Mutational analysis of a minibinder against a plant ribonucleotide reductase

The starting design is a helical minibinder of 92 residues, directed at the large subunit of ribonucleoside-diphosphate reductase from flowering plants. All structures and effects on binding described here are computed, and none has been measured.

Target sequence: MTANHPDYAILVARIVVLNLHKNTRKSFSETIKEMYGHYNERSGQKASLVADDVYEIIMKNAACLDSEIIYDRDFDYDYFGFKTLERSYLLKMSGKVVERPQHMLMRVAVGIHKDDIDSALRTYHMMSQRWFTHASPTLFNVGTPRPQPHGVGSLVKAMVE

Starting design: MAELSESRIRELAPRVISDPEEFELFLDLLFIFERVLGEPSSSLRYLYKQLRNYYYASRRGRPGRVSREEAVEVLFKLIKLMREEFRRLRRR

The two are predicted to dock like this:
Amino acid sequence: MTANHPDYAILVARIVVLNLHKNTRKSFSETIKEMYGHYNERSGQKASLVADDVYEIIMKNAACLDSEIIYDRDFDYDYFGFKTLERSYLLKMSGKVVERPQHMLMRVAVGIHKDDIDSALRTYHMMSQRWFTHASPTLFNVGTPRPQPHGVGSLVKAMVE
Amino acid sequence: MAELSESRIRELAPRVISDPEEFELFLDLLFIFERVLGEPSSSLRYLYKQLRNYYYASRRGRPGRVSREEAVEVLFKLIKLMREEFRRLRRR
């Protein structure tokens, strides 16, 4: 059913991105706040989708981070790239996707650089301006409650200084 | 920039190389940043290929074509080359 014709794939990609935008919050910081406060209603246990330190950094810098996100870049994904993100990598609450790709990229950037906000913004813009990232669960899960990178941020900073 | 001296980079590089997830993350970011530069130089492509091949050999539990110490030096040279390329881009 998905056509291999390039024009059809472009149109379908625009439609699925528009649907995601209609069904998600625009504000990055509010999205992070919602994901951090996530509860498993049956168990009553916290099921936060965001690492504690990443959450604190984002809330502390919310205005800056929110203002830097370029949401139009969500439309730069091809159809299959977007479907992979939506199905496998964008974070979900109760089975519904709650993140936009730009939200995910900013979360990853903060997870890499932590409180070095200037480096986080630089990395966000490098990741978001061109879609060349191969599907990497390690990259797309940065900033969630799992072991966080400790050395990579410093090496990446050195690379672009 | 004083925080990221050559000695600090040399201290961090082995730790990143030794952790498969951090190594993969670094390679992912390196690939992205290389594409921001546009046309990668042959030197940069060669070093990237060496580092990537070391990663895959390590994941398979096999000795790479270069030692771990040599892979650390490849990573260090990559950082220096990327830094020079980004500085050159900013000067335009």

Residues numbered above 100 belong to the target, and all others to the binder. Helix 2 of the binder lays L25, L29, I32 and F33 across a hydrophobic surface that includes M126, M127, L139 and V156, with hydrogen bonds from E22, E24 and D28 alongside. Helices 1 and 4 flank the target helix bearing L155, A158 and M159. The starting design serves as the current lead until a candidate surpasses it.

1. When introduced into this binder, E22->L/F33->I is predicted to impair binding severely. The candidate cannot be placed reliably on the target. Leucine cannot reproduce the hydrogen bonds from E22 to the backbone of H150 and G151, and isoleucine may be too short to span M126, V156, M159 and V160 as F33 does. Their effects cannot be separated.

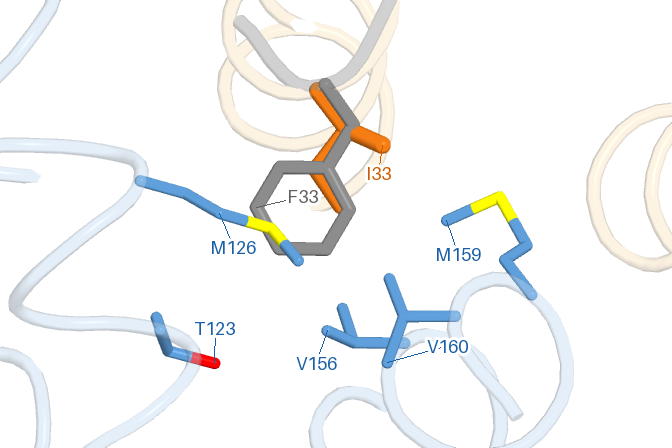
F33->I near target M126, V156, M159 and V160, with the old side chain in gray, the new in orange and target residues in blue. Dashes in these pictures mark polar contacts in a single prediction; the text counts only contacts that most of the models share.

2. The modelled interface of E22->Y/L25->M/R35->P is far poorer than that of the current lead. No dependable binding geometry emerges. Tyrosine brings bulk to the target's P149 loop, and methionine alters a side chain nestled among L139, V142, P149 and V152. R35 only grazes F132, but proline there could distort helix 2.

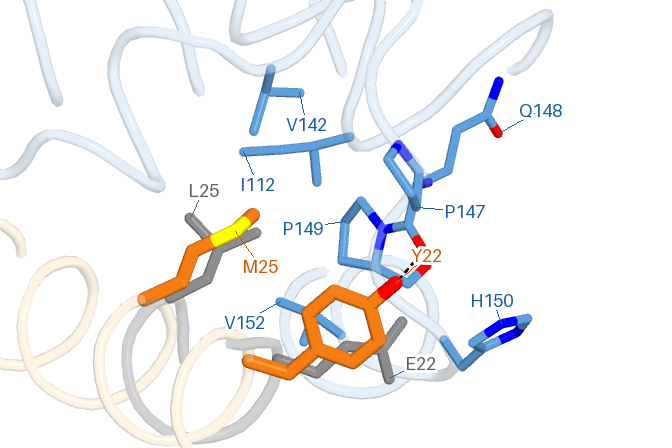
L25->M and E22->Y beside target V142, P149, H150 and V152.

3. The predicted affinity of A13->S/F86->L, set against the current lead, comes out ahead. Position 13 in helix 1 skims L155 with either side chain. In helix 4, L86 keeps the phenylalanine's contact with M126 and exchanges V160 for M159. Leucine may fit better between these methionines, although neither mutation is tested alone. This candidate becomes the lead.

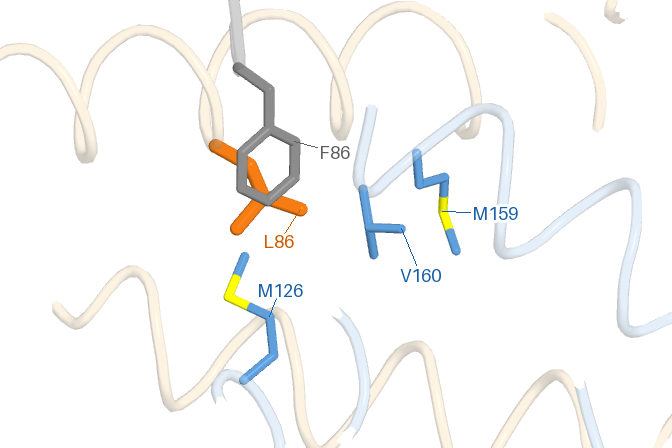
F86->L with target M126, M159 and V160.

4. M1->Y/V36->P makes computed binding much weaker. The terminal methionine has only glancing contact with K157 and E161, and tyrosine finds no lasting partner. V36 rests against M126, whereas P36 merely brushes R130. Losing that contact, and a backbone hydrogen bond within helix 2, is the likelier cause.

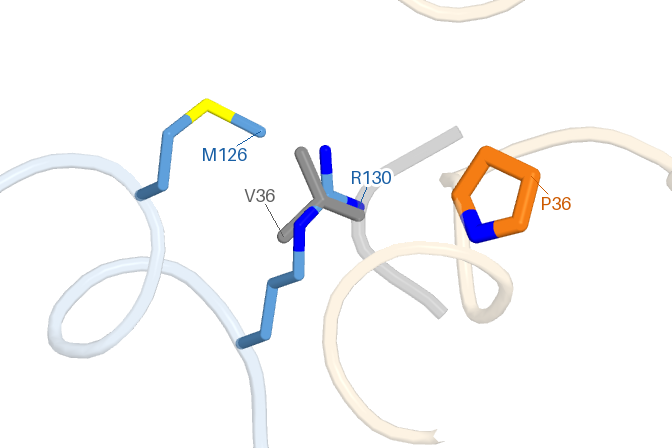
V36->P near target M126 and R130.

5. Engineered into the current lead, L4->W/R8->S is expected to leave binding about the same. Tryptophan reaches A158 from a loop position that has no persistent contact in the lead, while serine gives up a faint contact with S154. Either these peripheral changes matter little or they cancel. Neither is kept.

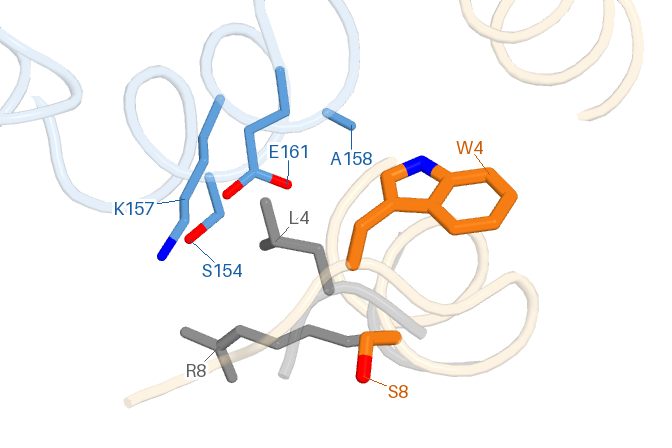
L4->W and R8->S near target S154, K157 and A158.

6. Predicted affinity following L75->V/L86->Q turns out far lower. The position of the binder becomes uncertain. L75 lies at the fringe of L155 and may chiefly support the binder's own fold. Glutamine puts a polar amide where L86 meets M126 and M159, which probably suits those hydrophobic partners poorly.

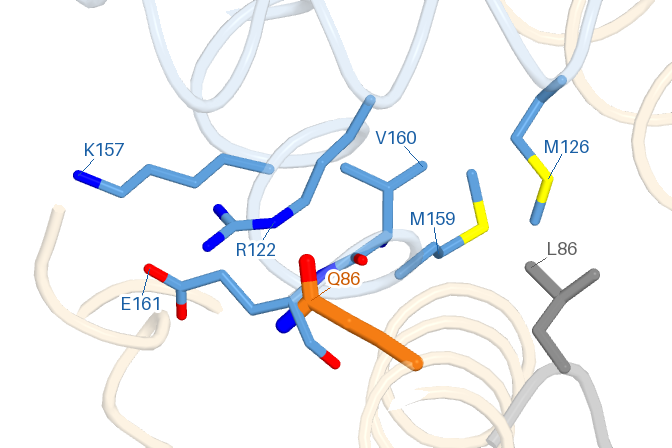
L86->Q, overlaid on the earlier design's pose, with target M126, M159 and V160.

7. Introducing D28->W/R83->F greatly impairs modelled binding. No trustworthy complex is obtained. In the lead, D28 hydrogen-bonds to both the side chain and backbone of S136, and R83 to the backbone of A158. The aromatic replacements are poorly equipped for these roles, and tryptophan may also crowd the S136 loop.

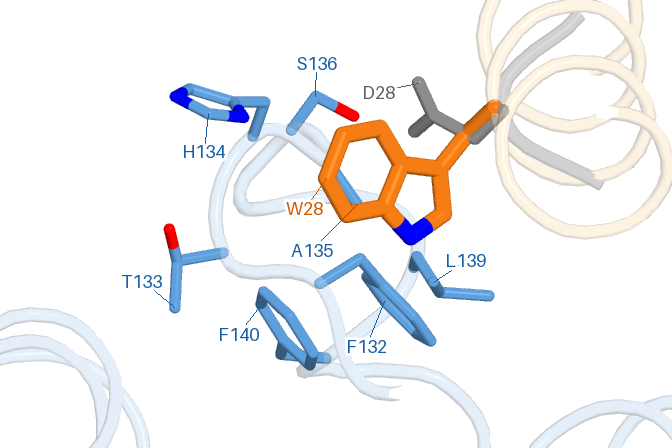
D28->W, overlaid on the earlier design's pose, beside target H134, A135 and S136.

8. The interface computed for E24->T/I32->N/R83->K is much worse than the current lead's. Threonine loses the hydrogen bond from E24 to T138. Asparagine retains the contact of I32 with F132 but not with M127, and lysine stays against M159 without bonding to A158. Each replacement appears to lack the reach or chemistry of the original.

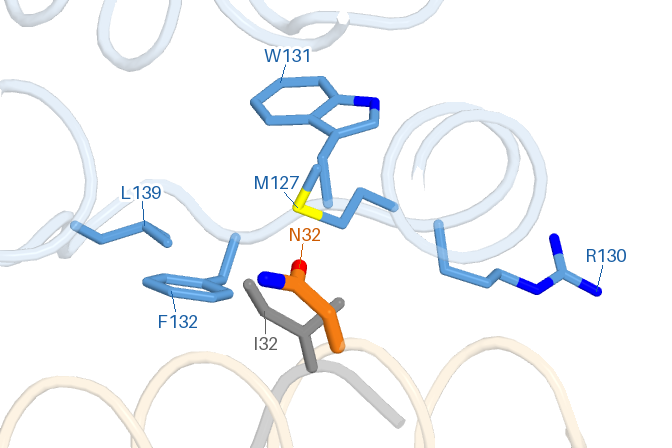
I32->N with target M127, R130 and F132.

9. In predicted affinity, L29->A/I79->A falls far behind the current lead. The candidate has no well-defined placement. L29 in helix 2 covers I112 and L139, while I79 in helix 4 covers L155 and M159. Trimming both to methyl groups probably hollows out the hydrophobic center of the interface.

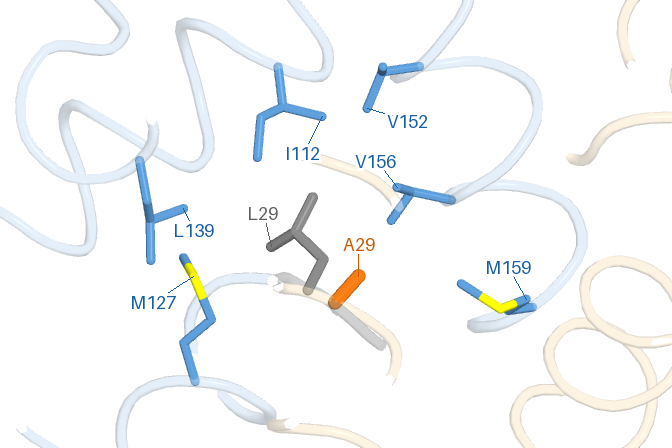
L29->A, overlaid on the earlier design's pose, with target I112, L139 and V156.

10. F26->A/L75->F makes predicted binding weaker. F26 lies against V152, L155, V156 and M159, whereas alanine keeps only a trace of the V152 contact. F75 engages L155 more fully than leucine does, but I79 loses that partner. The ring added to helix 4 seems not to compensate for the one removed from helix 2.

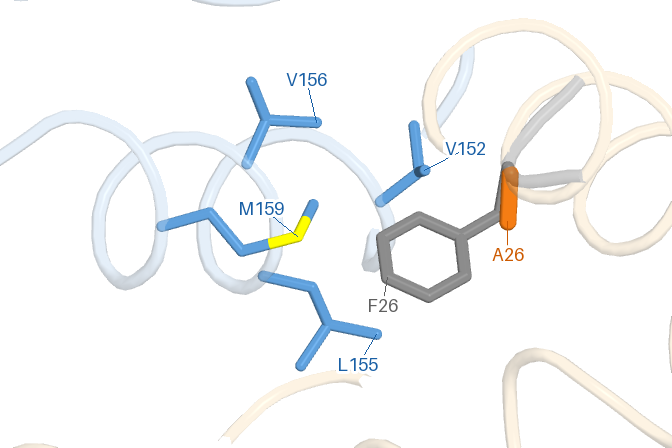
F26->A with target V152, L155, V156 and M159.

11. Built into the current lead, R15->E/E22->A tightens binding in the model. Position 15 stays clear of the target with either charge. A22 keeps the P149 contact but gives up V152 and the hydrogen bonds to H150 and G151, while L12 gains L155 and L25 gains T138. The contacts do not readily explain the improvement, although the cost of burying a glutamate may have offset its bonds. Both mutations are carried forward.

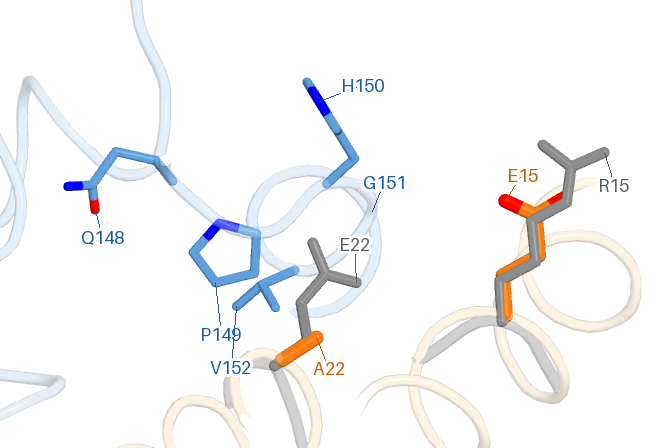
E22->A and R15->E near target P149, H150, G151 and V152.

12. Computed affinity after A22->Q/L75->S/M82->Y is far lower. Glutamine restores contact with V152 and a hydrogen bond to G151. Serine withdraws from L155, and tyrosine meets M159 as methionine did. F26 also loses V156 and M159, suggesting that the changes in helix 4 may disturb the surrounding hydrophobic packing.

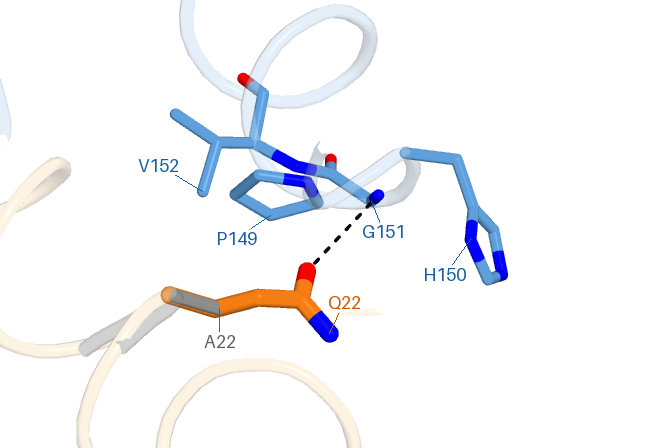
A22->Q beside target P149, G151 and V152.

13. When placed in the current lead, L30->Y/R83->K is predicted to impair binding. L30 and R83 both lean on M159, and R83 now forms a salt bridge with E161. Both replacements only graze M159, and the bridge disappears. Lysine keeps the charge but may lack the necessary reach, consistent with candidate 8.

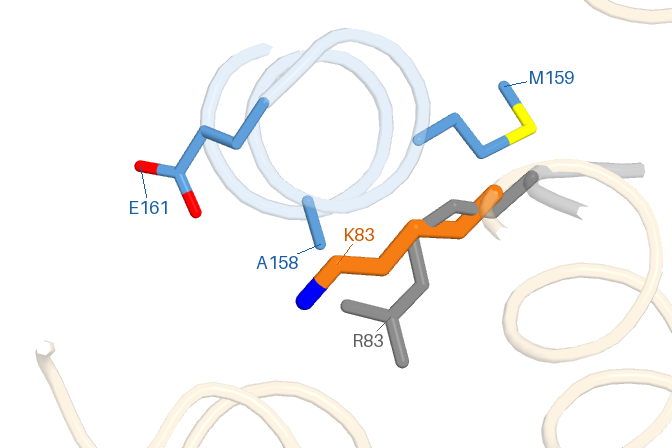
R83->K with target A158, M159 and E161.

14. The predicted interface of I9->V/L29->R/F31->L is far inferior to the current lead's. Its geometry cannot be established with confidence. Valine shortens a side chain facing L155 and A158, and leucine removes the ring beside H134. The most plausible liability is arginine, which directs a charge toward the hydrophobic I112 and L139.

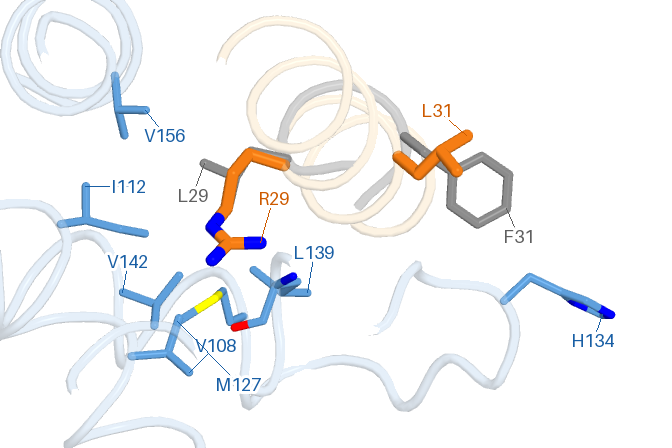
L29->R and F31->L, overlaid on the earlier design's pose, with target I112, H134 and L139.

15. Set against the current lead, L4->T/F26->L/L89->Y comes out ahead in predicted affinity. Position 4 remains away from the target. L26 keeps L155, which alanine failed to do, but releases V156 and M159. In helix 4, Y89 hydrogen-bonds to Q129 where leucine had no stable partner, and R90 gains contact with M126. The new bond may contribute, though its effect is not isolated. This candidate becomes the lead.

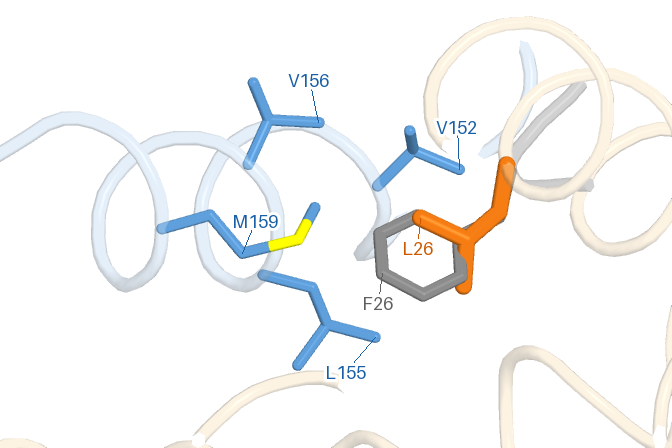
F26->L with target V152, L155, V156 and M159.

The best design is therefore candidate 15, carrying L4->T/A13->S/R15->E/E22->A/F26->L/F86->L/L89->Y. It has a confidently modelled interface and is predicted to bind far better than the starting design.

Final design: MAETSESRIRELSPEVISDPEAFELLLDLLFIFERVLGEPSSSLRYLYKQLRNYYYASRRGRPGRVSREEAVEVLFKLIKLMREELRRYRRR

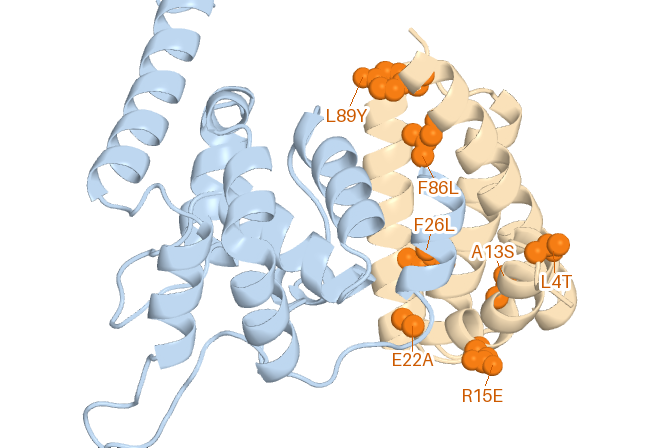
The final complex, with the target in pale blue, the binder in pale orange and side chains that differ from the start as orange spheres.

Because every candidate combines mutations, preferences at single positions remain inferences. The predictions favor a continuous hydrophobic face on helices 2 and 4: L25 and L29 against target L139, I32 against M127, F33 and L86 against M126 and M159, and I79 against L155 and M159. Position 26 appears to need enough hydrophobic length to reach L155, for which leucine suffices.

Around this face, the predictions favor polar side chains able to reach specific partners: E24 for T138, D28 for S136, R83 for E161 and Y89 for Q129. Alanine serves at position 22 beside P149, so hydrogen bonds to that loop seem dispensable. The changes to avoid are proline in helix 2, alanine or polar residues in the hydrophobic center, lysine at 83, and aromatic replacements for D28 and R83.